Scientist: What stands out on this bacterial integrase is a phenylalanine on a strand, next to a tyrosine and then an arginine: grease beside positive charge. A small helical binder is already modelled there.

Target, integrase: MPKAKKPIVKNDDVIEVYVTKYALTTGIYKINAQISSKYPKLIRDVNFPDGFYRGNEWHTDFESAKITAQEMAKKKLKSLEKARDKINKLIFSEKFVVDRT

Starting binder, the first template: MSEEEEEERRRNREEFLDDIEALIVFFDMDVESVLKNNPGASDEDILMKIEELLERYAGIMERAVRKFIKKSQ

Colleague: The phenylalanine is the target's F52, followed by Y53 and R54. One caution: every structure and every outcome we discuss comes from a prediction model, not from a laboratory measurement.

Scientist: Round one is R56D, on the binder's helix 2. Better, worse or tie?

Colleague: Predicted tie, so the template stays as it is. R56 lies against the target's I8, and D56 hardly reaches it. That contact probably contributes little here.

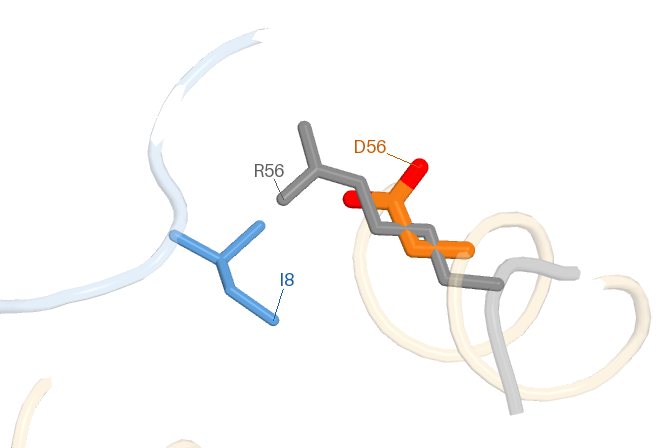
Close-up of the R56D substitution near the target's I8, with the old side chain in gray, the new one in orange and target residues in blue. In every panel, a dashed line is a polar contact in that particular model; only those that persist from model to model count as bonds in the text.

Scientist: Next is A22F, on helix 1. If we swap it in, does the binder hold onto the target any differently?

Colleague: Yes, it is predicted to lose hold, by a wide margin, so the template stays. A22 sits against the target's L42 and F52. F22 touches L42, Y39 and R54 instead, and F52 is lost. Nearby, V25 loses L42, and D18 trades its backbone hydrogen bond to R54 for a salt bridge. Phenylalanine is probably too big for this spot.

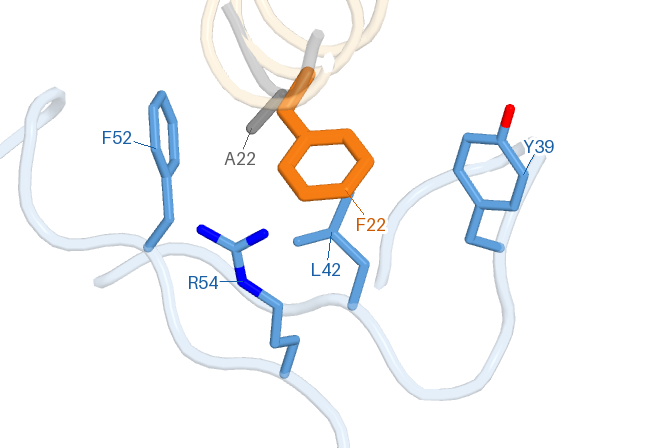
Close-up of A22F with the target's Y39, L42, F52 and R54.

Scientist: Then I60V, on helix 2. Is it a poorer binder than the template?

Colleague: No, it is predicted to be equivalent, and the template is unchanged. Both side chains rest on the target's P49 and D50. Valine is slightly smaller but just as nonpolar, which probably explains the match.

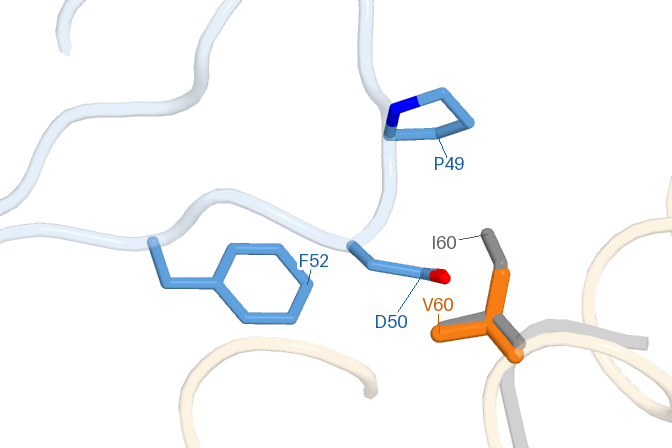
Close-up of I60V with the target's P49, D50 and F52.

Scientist: Now a pair, E21R/R63K, one on each helix. Does it strengthen or weaken the complex?

Colleague: It weakens it, according to the prediction, and the template stays. E21 gives up a hydrogen bond to the target's Y39, and R21 finds no steady partner. K63 keeps R63's salt bridge with D50. Elsewhere, D19 gains a salt bridge with R54, while V25 loses K38. A new positive charge facing a lysine-rich surface may hurt, but the pair can't be split.

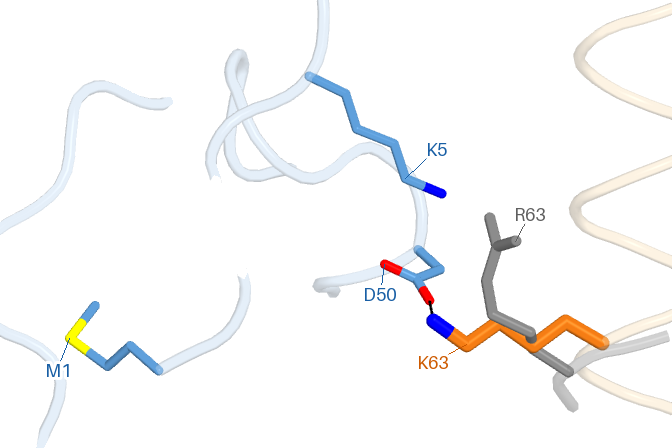
Close-up of R63K with the target's M1, K5 and D50.

Scientist: Back to position 22 with A22K. I only have budget for substitutions that improve binding. Does it qualify?

Colleague: It doesn't; predicted binding drops sharply, and the template holds. A22 touches L42 and F52, but with K22 the model can't settle on a placement, so there are no new contacts to read. A long, charged side chain is probably a poor match for those two nonpolar residues.

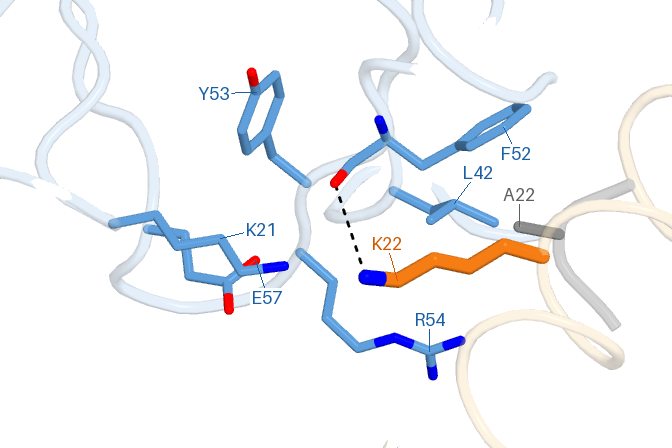
Close-up of A22K with the target's K21, L42, F52, Y53, R54 and E57.

Scientist: And A22Q, which is polar but uncharged? Better, worse or tie?

Colleague: Much worse, by prediction, so A22 remains. Again the model gives no placement it trusts, and the alanine's contacts with L42 and F52 can't be counted on. Losing the charge doesn't rescue the position; glutamine is still larger and more polar than alanine.

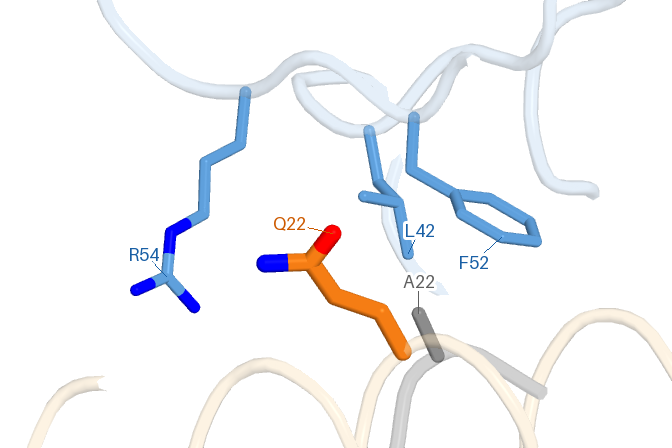
Close-up of A22Q with the target's L42, F52 and R54.

Scientist: One turn along helix 1, F26M. Does the binder hold on any differently?

Colleague: Yes, it is expected to lose hold badly, and the template keeps F26. That phenylalanine touches six target residues: I35, S36, L42, I43, R44 and F52. With M26 the modelled pose is no longer reliable. Methionine is nonpolar too, so grease alone doesn't seem to be enough; the aromatic ring probably matters.

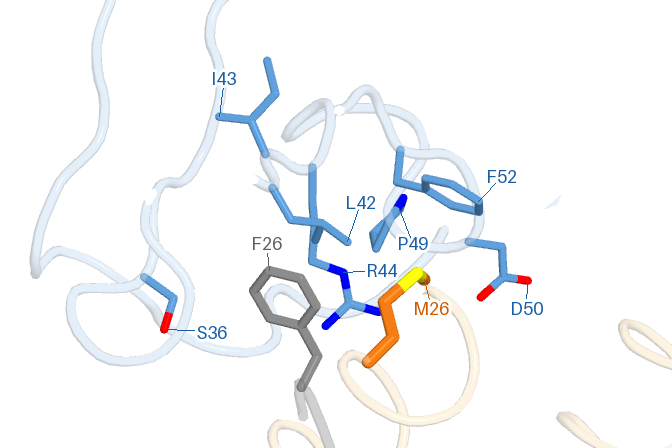
Close-up of F26M with the target's S36, L42, I43, R44, P49, D50 and F52.

Scientist: D18F, earlier on the same helix. Is it a poorer binder than the template?

Colleague: No, it is predicted to be a better one, and it becomes the template. D18 makes a backbone hydrogen bond to the target's R54 and lies against it. F18 keeps the contact with R54 and adds L42, F52 and Y53. E15 also gains a salt bridge with R54. E21 loses its bond to Y39 and V25 loses K38, so neither looks essential. The likely gain is an aromatic ring on a largely nonpolar patch.

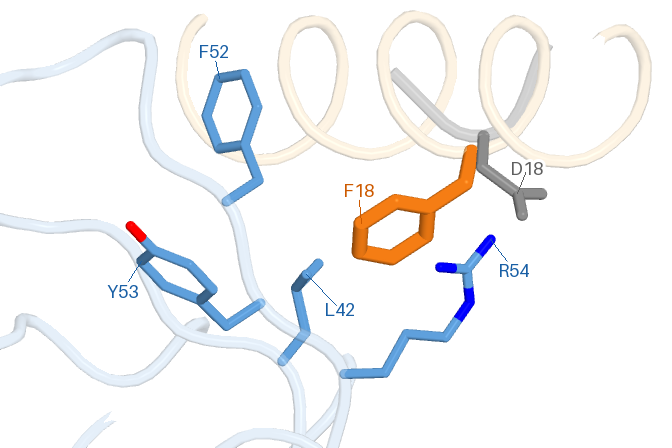
Close-up of D18F with the target's L42, F52, Y53 and R54.

Scientist: On that new template, A22G. Does it strengthen or weaken the complex?

Colleague: It weakens it severely, in the model's view, so F18 and A22 both stay. No dependable pose comes back. Glycine has no side chain to offer L42 and F52, and it tends to loosen helices; either could be the cause.

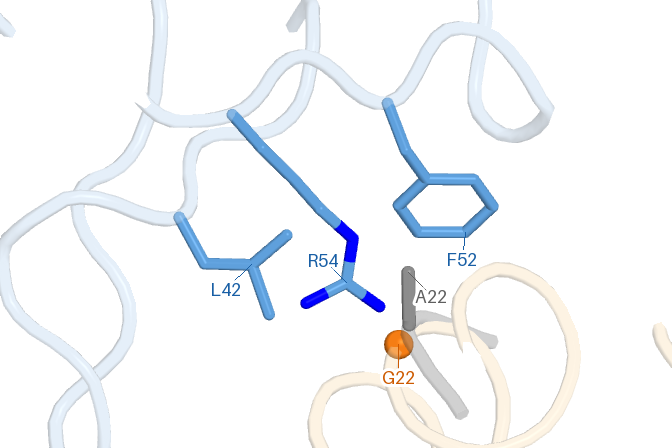
Close-up of A22G with the target's L42, F52 and R54.

Scientist: F18H/R63K changes the new phenylalanine and revisits position 63. Does it qualify as an improvement?

Colleague: It doesn't; predicted binding goes down, and the template stays. H18 makes two hydrogen bonds to R54, one from its backbone and one from its side chain, but it no longer reaches L42, F52 or Y53. E15 loses its salt bridge with R54. K63 holds D50 just as R63 does. The more polar ring probably suits the nonpolar patch less well, though the two substitutions came together.

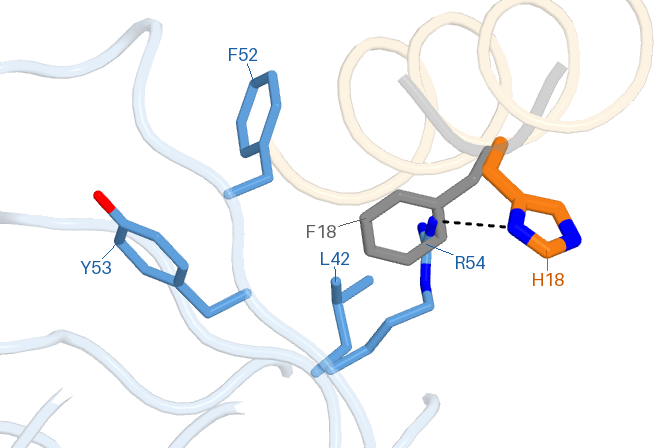
Close-up of F18H with the target's L42, F52, Y53 and R54.

Scientist: V25Q, also on helix 1. Better, worse or tie?

Colleague: Far worse, as predicted, so V25 stays. V25 sits on the target's Y39 and L42. Q25 keeps L42, loses Y39, and picks up S36 through both packing and a hydrogen bond. That new bond evidently doesn't compensate, perhaps because a polar side chain is a poor swap at a nonpolar contact.

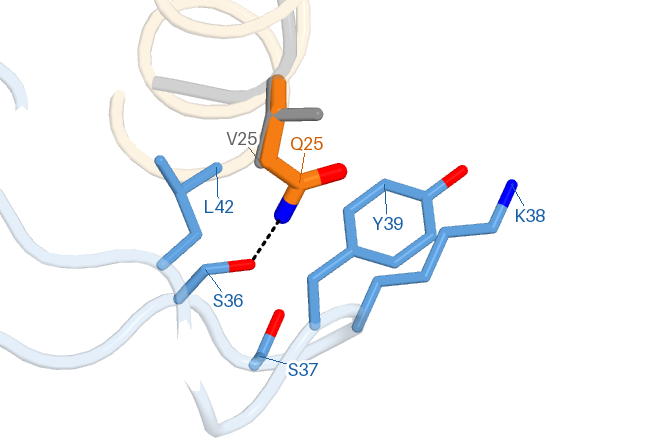
Close-up of V25Q with the target's S36, S37, K38, Y39 and L42.

Scientist: Another pair, F26S/I60T. Does the binder hold on any differently?

Colleague: Yes, it is predicted to lose hold by a wide margin, and the template is kept. F26 has its six contacts, and I60 now sits on P49 and F52. With both replaced, the model finds no convincing arrangement. Two nonpolar side chains become small, polar ones, which probably strips grease from the interface, but the shares can't be separated.

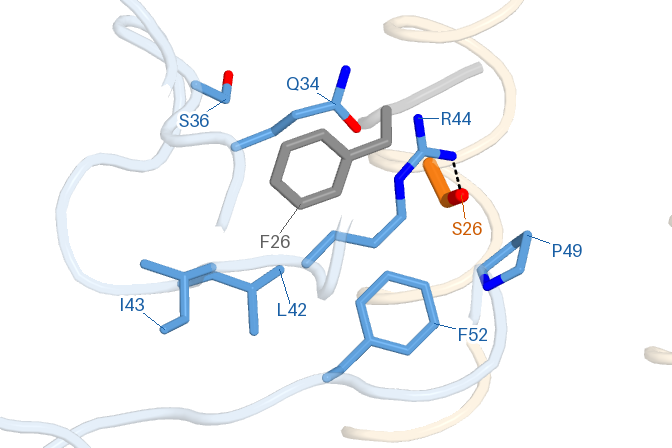
Close-up of F26S with the target's Q34, S36, L42, I43, R44, P49 and F52.

Scientist: F26I/R56H, then. Is it a poorer binder than the template?

Colleague: Yes, a much poorer one by prediction, so nothing carries forward. R56 touches I8 and sits near the like-charged K5; F26 fills its usual site. Neither replacement can be placed with confidence. Isoleucine is greasy but not aromatic, which fits what F26M showed, though R56H may contribute.

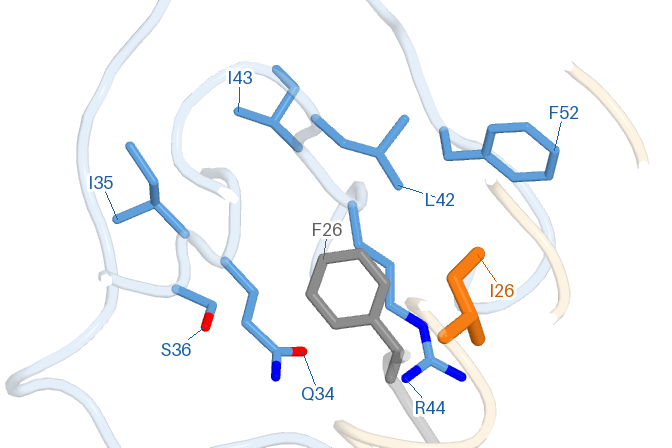
Close-up of F26I with the target's Q34, I35, S36, L42, I43, R44 and F52.

Scientist: D19P puts a proline in helix 1. Does it strengthen or weaken the complex?

Colleague: It weakens it greatly, the model says, and D19 stays. The contacts don't explain this: both residues only graze F52, and the one listed loss is R56 against I8, on the other helix. Proline is a poor fit inside a helix, so the damage may be to the binder's own shape.

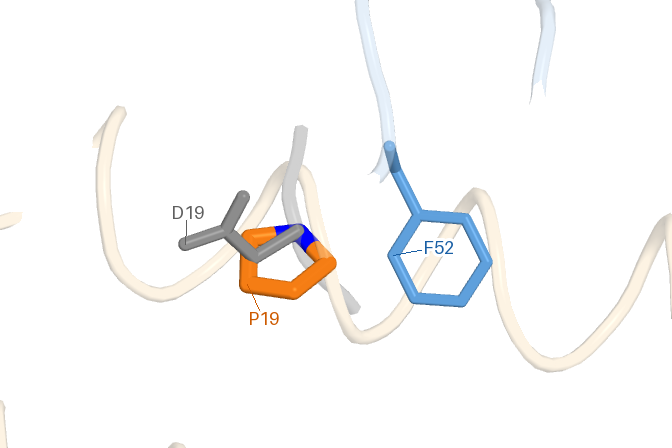
Close-up of D19P with the target's F52.

Scientist: A22S/I60Y, one on each helix. Does it qualify as an improvement?

Colleague: It qualifies; predicted binding goes up, and both substitutions join the template. S22 keeps alanine's contacts with L42 and F52. Y60 holds P49, gives up F52, and adds I8 and D50. L23 gains D50, while M29 loses S37. The larger aromatic at 60 may be what helps, but no round tests either change alone.

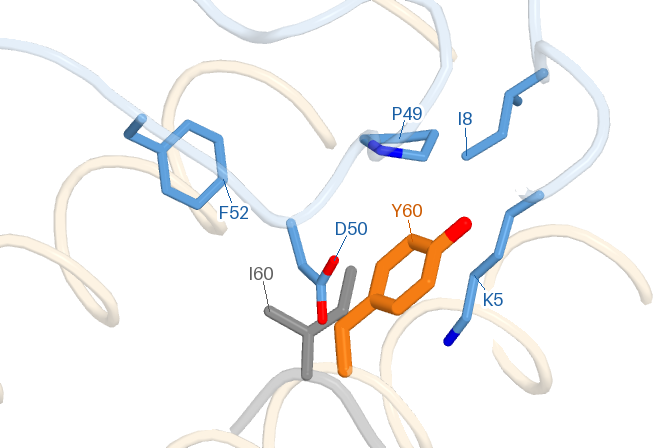
Close-up of I60Y with the target's K5, I8, P49, D50 and F52.

Scientist: F26L, on that updated template. Better, worse or tie?

Colleague: Far worse, by prediction, so F26 stays again. L26 keeps L42, R44 and F52 but loses I35, S36 and I43, and the whole pose shifts. E15 drops its salt bridges with K21 and R54, and F18 loses L42. New salt bridges, D19 to R54 and D28 to K38, don't make up for it. Leucine probably fills the site less fully than the aromatic ring.

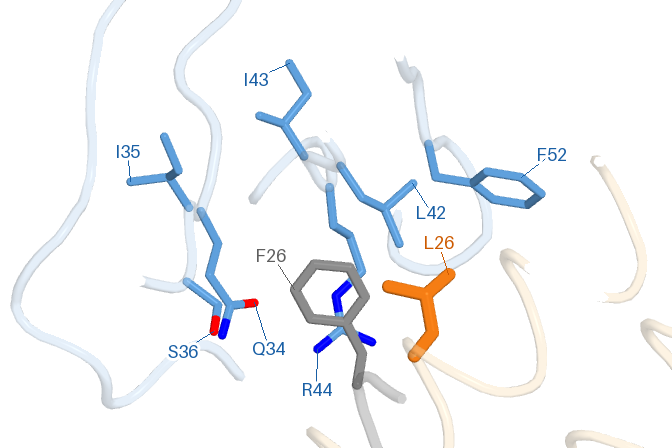
Close-up of F26L with the target's Q34, I35, S36, L42, I43, R44 and F52.

Scientist: S22T/D30V, both on helix 1. Does the binder hold on any differently?

Colleague: Yes, it is predicted to lose hold drastically, and the template stands. S22 touches L42 and F52; D30 lies against I8 and forms a salt bridge with R44. With the pair in place, the pose can't be trusted. Valine has no charge to offer R44, and threonine is bulkier than serine; either could be responsible.

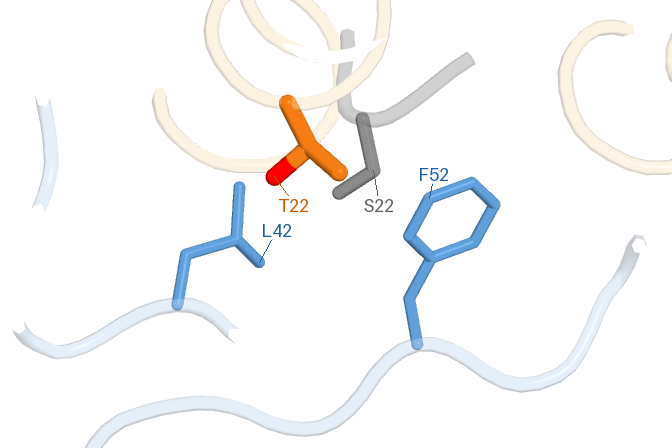
Close-up of S22T with the target's L42 and F52.

Scientist: Where does that leave the best design?

Colleague: With the template from A22S/I60Y, which also carries D18F. It is predicted to bind far better than the starting binder, with a confidently modelled interface.

Final binder: MSEEEEEERRRNREEFLFDIESLIVFFDMDVESVLKNNPGASDEDILMKIEELLERYAGYMERAVRKFIKKSQ

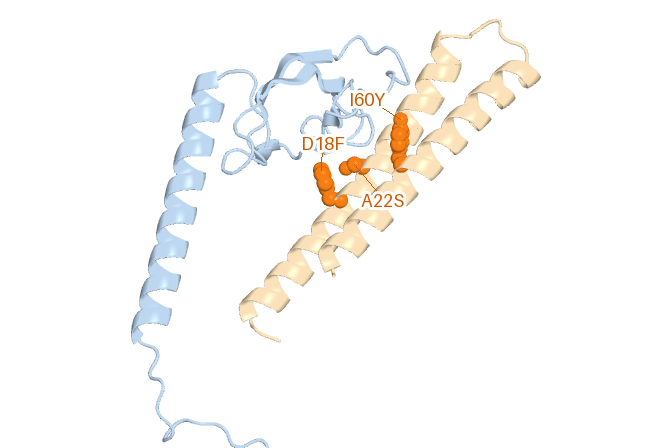
The whole final complex, with the target in pale blue, the binder in pale orange, and the side chains that differ from the start as orange spheres.

Scientist: So what does this target want from a binder?

Colleague: The predictions favor a greasy helix 1 face with charges around it. Position 26 wants phenylalanine: methionine and leucine each fail alone, and serine and isoleucine fail in pairs. Position 18 favors phenylalanine over aspartate, and probably over histidine. Position 22 wants something very small, alanine or serine; glycine, lysine, glutamine and phenylalanine all fail, and threonine fails alongside D30V. Position 25 favors valine over glutamine.

Scientist: And the charges and helix 2?

Colleague: Acids suit the target's basic residues: E15 pairs with K21 and R54, and D30 with R44, though D30 was only tested as part of a pair. On helix 2, position 60 takes isoleucine or valine equally, and tyrosine looks promising, though it arrived with A22S. R63 pairs with D50; lysine keeps that bridge, but both rounds containing it did worse alongside another change. Position 56 tolerates aspartate. Avoid proline at 19, and avoid bulk or polar length against L42 and F52 at position 22. Whether any of these designs really binds is still unknown.